Biochemist: Our target is a ProP expression regulator from Roseibium, possibly a single domain of it, and our binder is a nanobody.

Target sequence: MNKATYYKIKSEADAFLARLADDHPDVFILDKSRAKIPLKVGIYKDIRKLYPDVSGRVTHFALKRYTSKRSYYRAILSGYHRYDLSVTPSGKVTAKQRDTAKERLKRSLISRSKVAKIGKNETKKGH

Starting nanobody: QVQLQESGGGLVQPGGSLRLSCAASGTDGIGYVMGWYRQAPGKERELVASILYRGLTDYAESVEGRFTISRDNVKNTLYLQMNSLKPEDTAMYYCRDLDRDSWGQGTQVTVSS

This is the structural model for those sequences.
């Protein structure tokens, strides 16, 4: 991906995240002073249905950016259930997912952050 | 800076009950997202129960149906009602304000036969 295309998609993804937080303020938490909650595995498909005007690439990138933050890893370590767009319990955080979040938090403390496998799994379409 | 102080721990027989309290000071209240955690000797600290946005509650499977988390925003206090206690519930119990990422010092719960 060239830099111009990357920055365009990033800009669209950040705008879409702002829209998601505006429409679903109890699910998408962008306020850094507030704790995030674990998202339903496959929430990507739910979002695609509600926002058909937004491309799948932008939607995937937005979710990847959201779930790759320290605040989201902390949410995985602190939560038992995952939640859908209606804040309904939709699955559980597994022990393996907690272990991965713990590893990613350790890496981010050493100033080396990479897109976490947890973020990829949580942006994946349905089961 | 919020300061959290747990109380209500103790020694109890299996099948007994305890009510833990977590009082907050140094702020105008406890956070929107609050939780109880526990740590048994030689184990990592684990989530027991949490109160989420809009007052939703979340419980570890091992305690669901036996424990109830609640809050009193007038008293700035978080509670954990623990019923039908088992030896496996023996641990140091910690209150956490997840919005501020603050921990209490803990209160010991011991369930012995």
């Amino acid at each position: 991906m060239n830099k111009a295309t990357y920055y365009k998609i990033k800009s669209e993804a950040d705008a879409f995240l702002a829209r998601l937080a505006d429409d679903h303020p109890d699910v998408f938490i962008l306020d850094k002073s507030r704790a995030k909650i674990p998202l339903k595995v496959g929430i990507y498909k739910d979002i695609r249905k509600l926002y058909p005007d937004v491309s799948g690439r932008v939607t995937h990138f937005a979710l990847k950016r959201y779930t790759s933050k320290r605040s989201y890893y902390r949410a995985i370590l602190s939560g038992y259930h995952r939640y859908d767009l209606s804040v309904t319990p939709s699955g559980k955080v597994t022990a393996k997912q907690r272990d991965t979040a713990k590893e990613r938090l350790k890496r981010s403390l050493i100033s080396r952050s990479k897109v976490a496998k947890i973020g990829k799994n949580e942006t994946k379409k349905g089961h | 800076q919020v300061q959290l102080q747990e109380s209500g721990g103790g020694l109890v027989q299996p099948g007994g009950s305890l009510r833990l309290s977590c009082a907050a000071s140094g702020t105008d209240g406890i956070g929107y997202v609050m939780g109880w955690y526990r740590q048994a000797p030689g184990k990592e600290r684990e989530l027991v129960a949490s109160i989420l946005y809009r007052g939703l509650t979340d419980y570890a499977e091992s305690v669901e149906g036996r424990f109830t988390i609640s809050r009193d925003n007038v008293k700035n206090t978080l509670y954990l009602q623990m019923n039908s206690l088992k030896p496996e519930d023996t641990a140091m119990y910690y209150c956490r304000d997840l919005d501020r990422d603050s921990w209490g010092q803990g209160t010991q719960v011991t369930v012995s036969s």

Where is the site?

Structural biologist: Mainly on the target's loops around Ala35 and Gly79 to Tyr83, plus its helical Ser78. All structures and binding effects here are computed rather than measured. Numbering runs sequentially along each chain, not by an antibody scheme.

Biochemist: Each step mutates the incumbent, the best nanobody so far. How does Asp58Ser look for binding?

Structural biologist: Poor; predicted binding deteriorates. In CDR2, Asp58 hydrogen-bonds to the backbone of target Tyr80 and His81 and the side chains of His81 and Tyr83. Serine probably cannot sustain that network here, though its placement is uncertain.

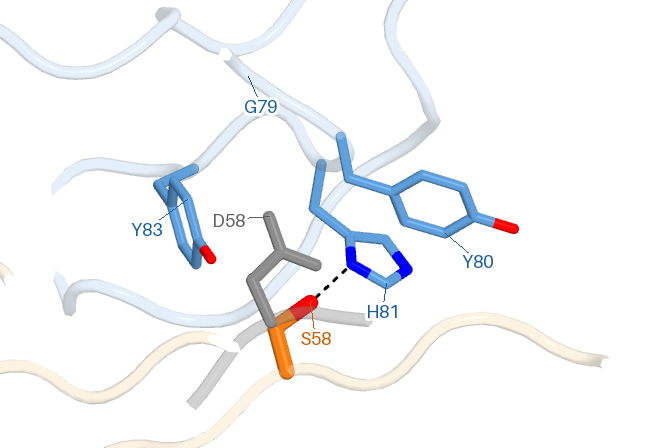
Asp58Ser beside target Tyr80, His81 and Tyr83, with the old side chain gray, the new one orange and target residues blue. Each close-up shows one of several predicted models, with close polar atoms joined by dashes; the text follows the consensus of the predictions, so the two can differ.

Biochemist: What is your best estimate: does Arg96Leu + Leu98Tyr strengthen, weaken or preserve binding?

Structural biologist: Weakens, by this estimate. Both CDR3 residues meet target Ser78, Arg96 through a hydrogen bond and Leu98 through packing. Losing the donor or adding a bulky ring could hurt, but the variant has no reliable pose.

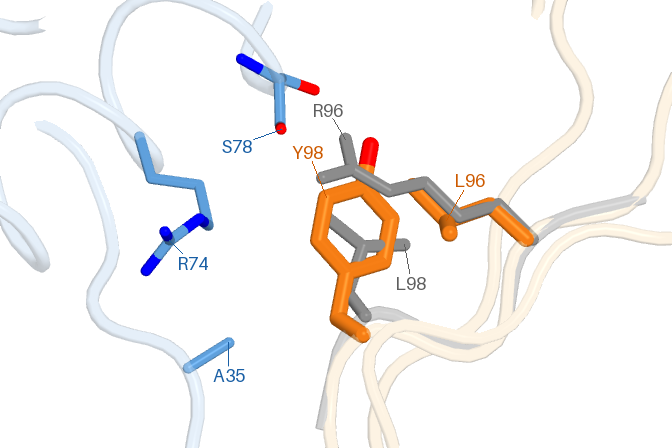
Arg96Leu + Leu98Tyr laid onto the incumbent's pose, near target Ala35, Arg74 and Ser78.

Biochemist: Sort Arg54His + Leu56Trp into a bin: stronger binder, weaker binder or no change.

Structural biologist: Weaker binder, as modelled. In CDR2, Arg54 forms a salt bridge with target Asp26, while Leu56 grazes target Val87. The new contacts are unresolved, leaving both lost charge and added bulk as suspects.

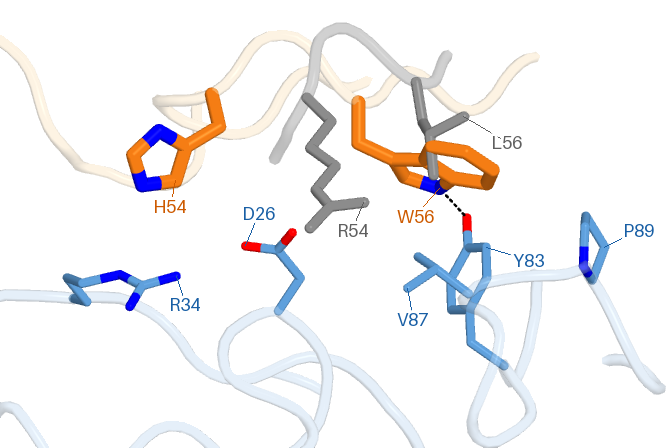
Arg54His + Leu56Trp near target Asp26, Tyr83 and Val87.

Biochemist: Does Arg54His alone strengthen or weaken the complex?

Structural biologist: Weakens it, in the prediction, so the tryptophan is not required for a loss. Histidine is shorter and mostly neutral, and its ring may sit poorly beside target Asp26, but its position is unclear.

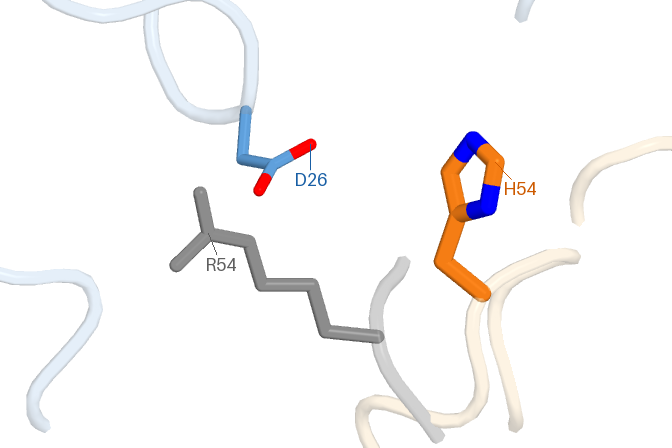
Arg54His beside target Asp26.

Biochemist: Does Arg96Tyr disrupt association with the target?

Structural biologist: No, predicted association is about the same, and the incumbent stays. Tyrosine gives up the hydrogen bond to target Ser78, only brushing it and target Arg74. Framework Tyr37 gains a bond to that serine's backbone, which may compensate.

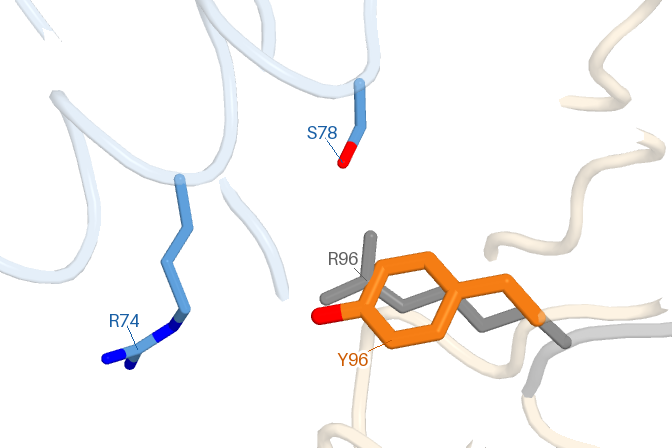
Arg96Tyr beside target Arg74 and Ser78.

Biochemist: Is the effect of Asp99Thr on affinity positive, negative or null?

Structural biologist: Negative, as computed. Asp99 in CDR3 hydrogen-bonds to the backbone of target Ala35. No dependable pose emerges for threonine, whose neutral, branched side chain may be a poor substitute for the carboxylate.

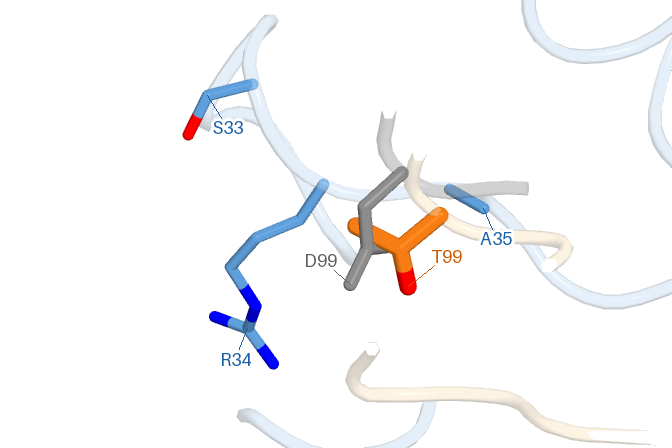
Asp99Thr near target Ser33, Arg34 and Ala35.

Biochemist: How does Ile30Leu + Ser50Asn look?

Structural biologist: Promising: predicted binding improves, making this the incumbent. Position 30 in CDR1 has no lasting target contact either way. In CDR2, Asn50 just reaches target Ser78 and Gly79, where serine makes no steady contact. The binder's Tyr37 also gains a bond to the target Ser78 backbone, while Asp58 stops packing against target Tyr80. Asparagine's reach may help, but neither mutation is isolated.

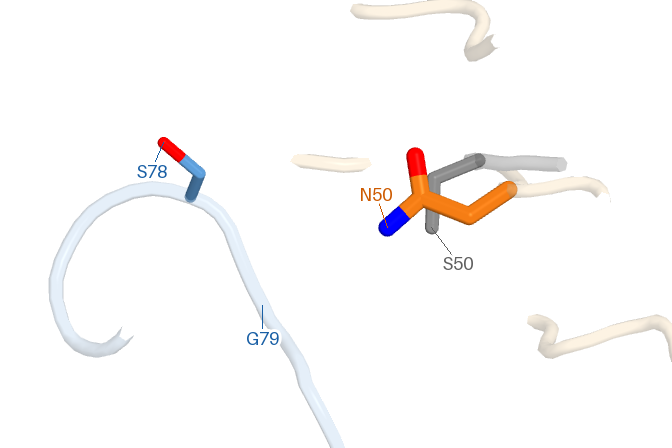
Ser50Asn beside target Ser78 and Gly79.

Biochemist: Would you estimate that Tyr32Asn + Tyr53Lys strengthens, weakens or preserves binding?

Structural biologist: Weakens, by this estimate. Tyr32 in CDR1 skims target Arg34. Tyr53 in CDR2 lies against target Asp26, Ile29 and Arg34 and hydrogen-bonds to the Ala35 backbone. Removing both rings plausibly costs packing, although the resulting arrangement is uncertain.

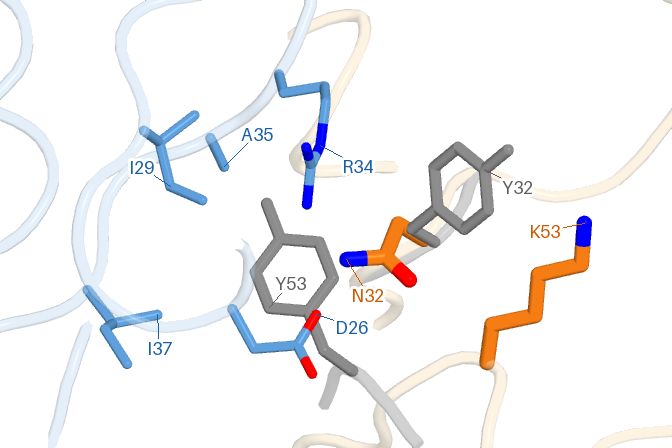
Tyr32Asn + Tyr53Lys laid onto the incumbent's pose, near target Asp26, Ile29, Arg34 and Ala35.

Biochemist: Which bin for Leu98Val: stronger, weaker or no change?

Structural biologist: Weaker, by prediction. Leu98 only lightly touches target Ala35 and Ser78, so the shorter valine may fail to reach them. The model cannot place it reliably.

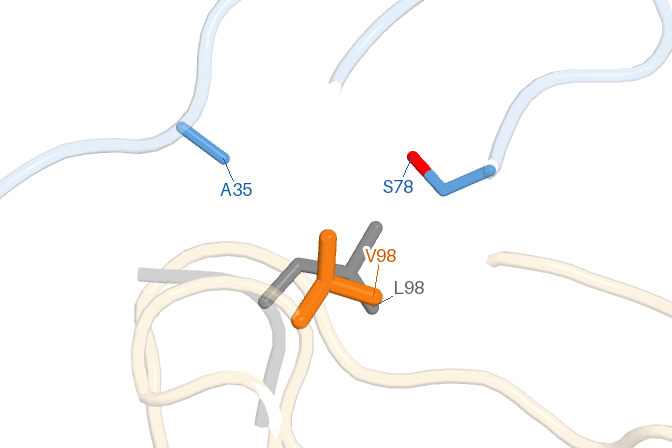
Leu98Val near target Ala35 and Ser78.

Biochemist: Does Leu56Ser + Thr57Gly + Asp58Ser strengthen or weaken the complex?

Structural biologist: Strengthens it greatly, as modelled, and it becomes the incumbent. Position 56 trades packing on target Val87 for light contact with Tyr83 and Pro89, and Gly57 now grazes target His81. Ser58 drops aspartate's hydrogen bonds to target His81 and Tyr83, but bonds to the Tyr80 backbone and packs against Tyr80 and His81.

Elsewhere, framework Leu47 gains packing on target Ser78 and a backbone hydrogen bond to target Tyr80, and Leu52 reaches target Ile37. The binder's Tyr37 loses its bond to the target Ser78 backbone, and Tyr53 leaves target Ile29 and Arg34. Since Asp58Ser alone is unfavorable in the starting design, context seems decisive: a smaller, more flexible CDR2 stretch may settle differently against this loop.

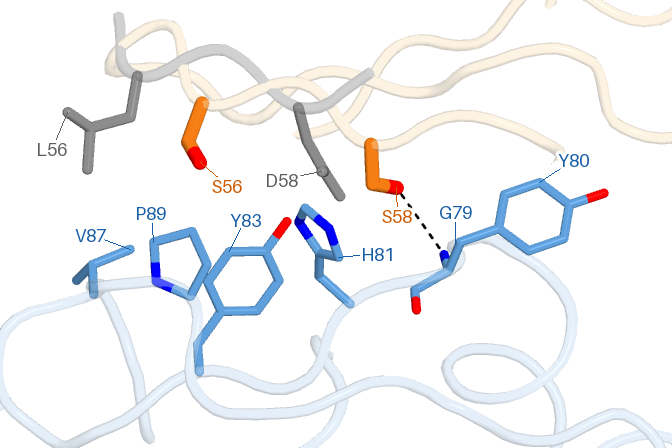
Leu56Ser and Asp58Ser near target Tyr80, His81, Tyr83, Val87 and Pro89.

Biochemist: Does Gly29Ser + Asn50Ser + Ser56Val disrupt association?

Structural biologist: Yes, predicted association is severely disrupted, with no trustworthy pose. Asn50 by now hydrogen-bonds to the target Ser78 backbone, which serine may not reach. Valine also replaces a hydroxyl near target Tyr83 and Pro89, and the binder's Gly29, though without steady contact, could matter for CDR1's shape.

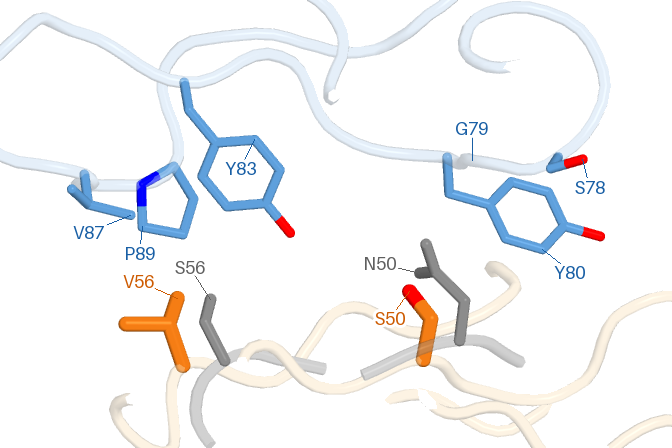
Asn50Ser and Ser56Val near target Ser78, Gly79, Tyr83 and Pro89.

Biochemist: Is Leu52Met + Gly57Ser + Tyr59Trp positive, negative or null for affinity?

Structural biologist: Strongly negative, as computed. Leu52 rests on target Ile37 and Tyr83, while Gly57 and Tyr59 brush target His81 and Tyr80, respectively. Longer or larger side chains might crowd this face, but the new geometry is undetermined and no single mutation can be blamed.

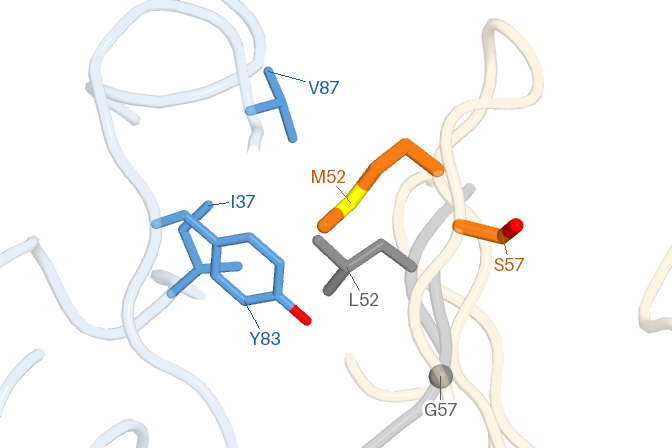
Leu52Met and Gly57Ser near target Ile37, Tyr83 and Val87.

Biochemist: How does Ser58Asn look for binding?

Structural biologist: Very poor; predicted binding deteriorates sharply. Serine fits against target Tyr80 and His81 while bonding to the Tyr80 backbone. Asparagine finds no convincing placement, perhaps because its amide needs more room.

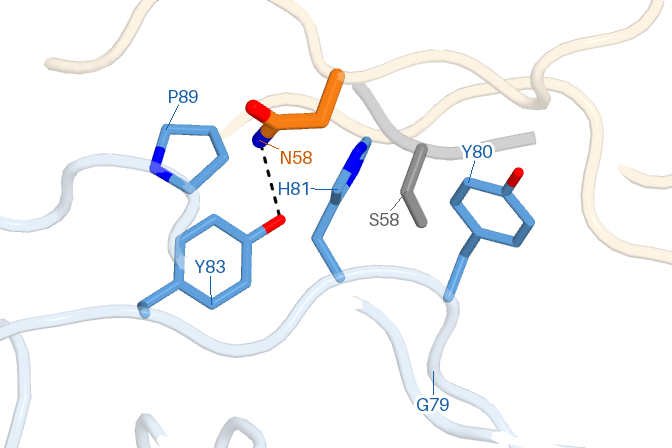
Ser58Asn beside target Tyr80, His81 and Tyr83.

Biochemist: Your best estimate for Tyr53Arg: does it strengthen, weaken or preserve binding?

Structural biologist: Strengthens, by this estimate, and it joins the incumbent. Neither residue holds a steady target contact at this stage, so contacts do not explain the gain.

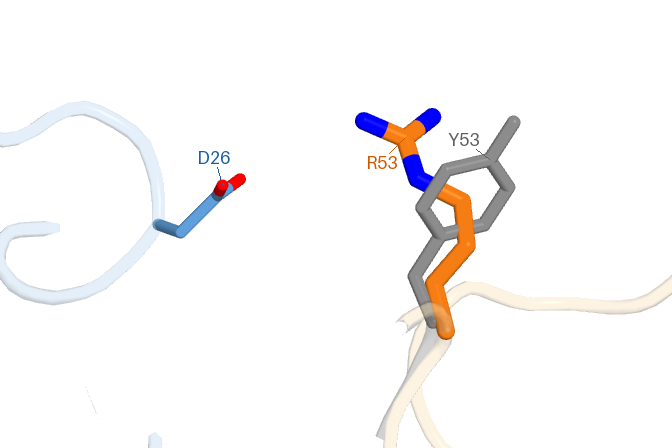
Tyr53Arg with target Asp26.

Biochemist: Would you sort Tyr32Arg as stronger, weaker or unchanged?

Structural biologist: Much weaker, in the prediction. Tyr32 now packs against target Arg34. An aromatic ring suits a guanidinium group, whereas another arginine could repel it, though the variant's pose is too uncertain to confirm that.

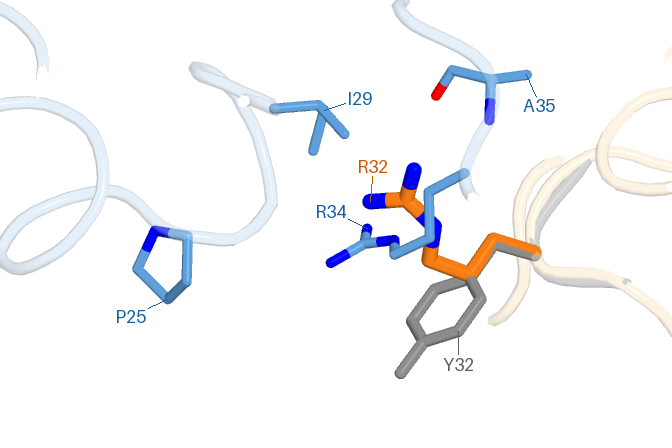
Tyr32Arg laid onto the incumbent's pose, near target Ile29, Arg34 and Ala35.

Biochemist: Does Arg54Gly strengthen or weaken the complex?

Structural biologist: Strengthens it, as modelled, and it is carried forward. The salt bridge to target Asp26 disappears and glycine makes no steady contact, so contacts alone give no explanation. Glycine may let CDR2 turn more easily, which histidine would not, or relieve repulsion beside the new Arg53.

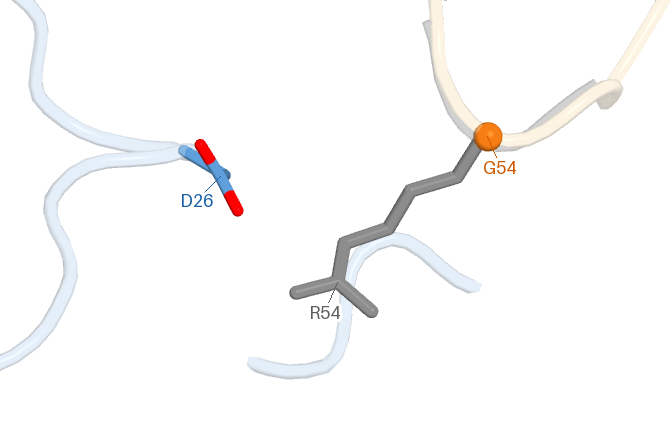
Arg54Gly with target Asp26.

Biochemist: Does Leu52Ile disrupt association?

Structural biologist: Yes, heavily, by prediction. Isoleucine keeps the packing on target Tyr83 but loses target Ile37. The two side chains are isomers, which suggests that shape matters here beyond hydrophobicity.

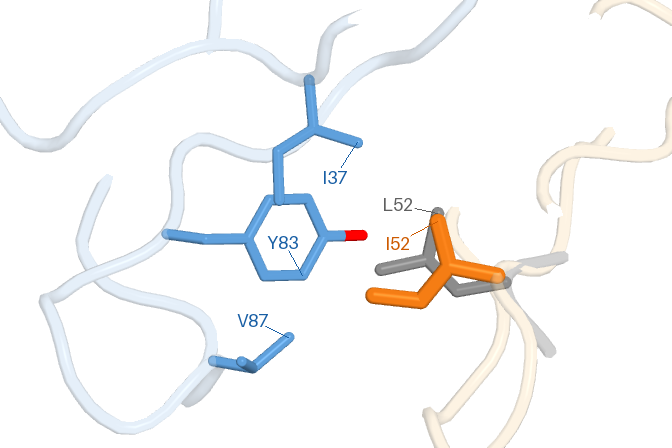
Leu52Ile near target Ile37, Tyr83 and Val87.

Biochemist: Is the effect of Ser58Leu positive, negative or null?

Structural biologist: Strongly negative for predicted affinity. Leucine has no hydroxyl to offer the target Tyr80 backbone and is probably too bulky beside target His81. Its own contacts cannot be assigned.

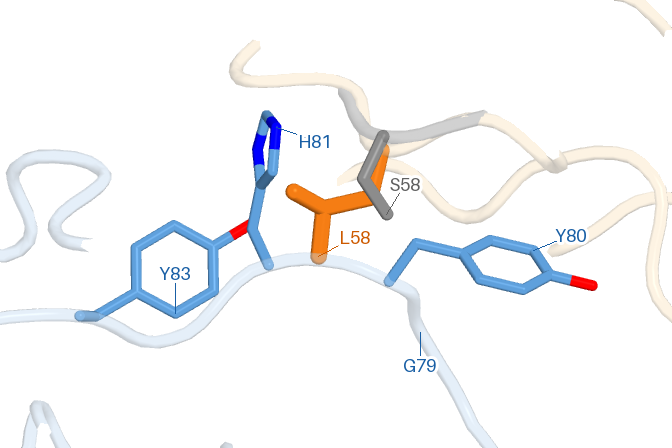
Ser58Leu laid onto the incumbent's pose, near target Tyr80, His81 and Tyr83.

Biochemist: How does Tyr32Trp + Ser58Asn look?

Structural biologist: Very poor; expected binding falls steeply, with no settled pose. The mutations alter both the ring on target Arg34 and the serine against target Tyr80 and His81. Ser58Asn is already damaging alone, so this says little about tryptophan.

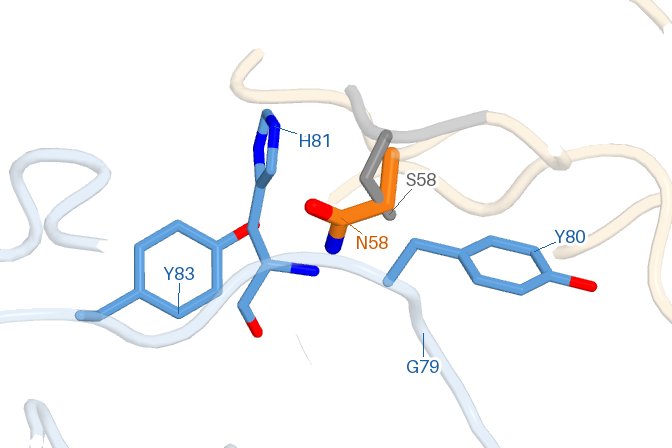
Ser58Asn laid onto the incumbent's pose, near target Gly79, Tyr80 and His81.

Biochemist: Which design is best overall?

Structural biologist: The one carrying Ile30Leu + Ser50Asn + Tyr53Arg + Arg54Gly + Leu56Ser + Thr57Gly + Asp58Ser. It is predicted to bind far better than the start, with a confidently modelled interface.

Final nanobody: QVQLQESGGGLVQPGGSLRLSCAASGTDGLGYVMGWYRQAPGKERELVANILRGGSGSYAESVEGRFTISRDNVKNTLYLQMNSLKPEDTAMYYCRDLDRDSWGQGTQVTVSS

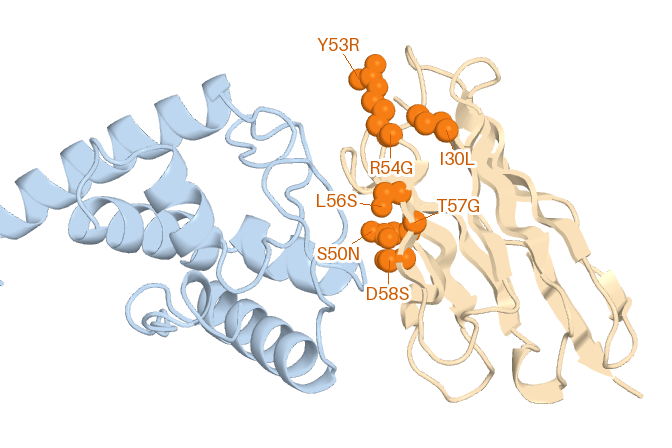
The final complex, with the target pale blue, the binder pale orange and side chains that differ from the start as orange spheres.

Biochemist: What does this target want from a binder?

Structural biologist: The predictions favor a close fit along target Ser78 to Tyr83. Asn50 and a small, polar Ser58 hydrogen-bond to that stretch's backbone, Gly57 bonds through its own backbone to target His81, and Leu52 spans target Ile37 and Tyr83. Framework Leu47 and Ala60 pack against target Tyr80, and Glu64 pairs with target Lys92, though no step mutates those positions.

They also favor tyrosine at 32 against target Arg34, leucine at 98 on target Ser78 and aspartate at 99 for the target Ala35 backbone. Arg53 and Gly54 are preferred without steady contacts, so the salt bridge to target Asp26 appears dispensable. They disfavor enlarging Ser58 in the remodelled CDR2, putting arginine at 32 or histidine at 54, and using beta-branched replacements at 52, 98 or 99.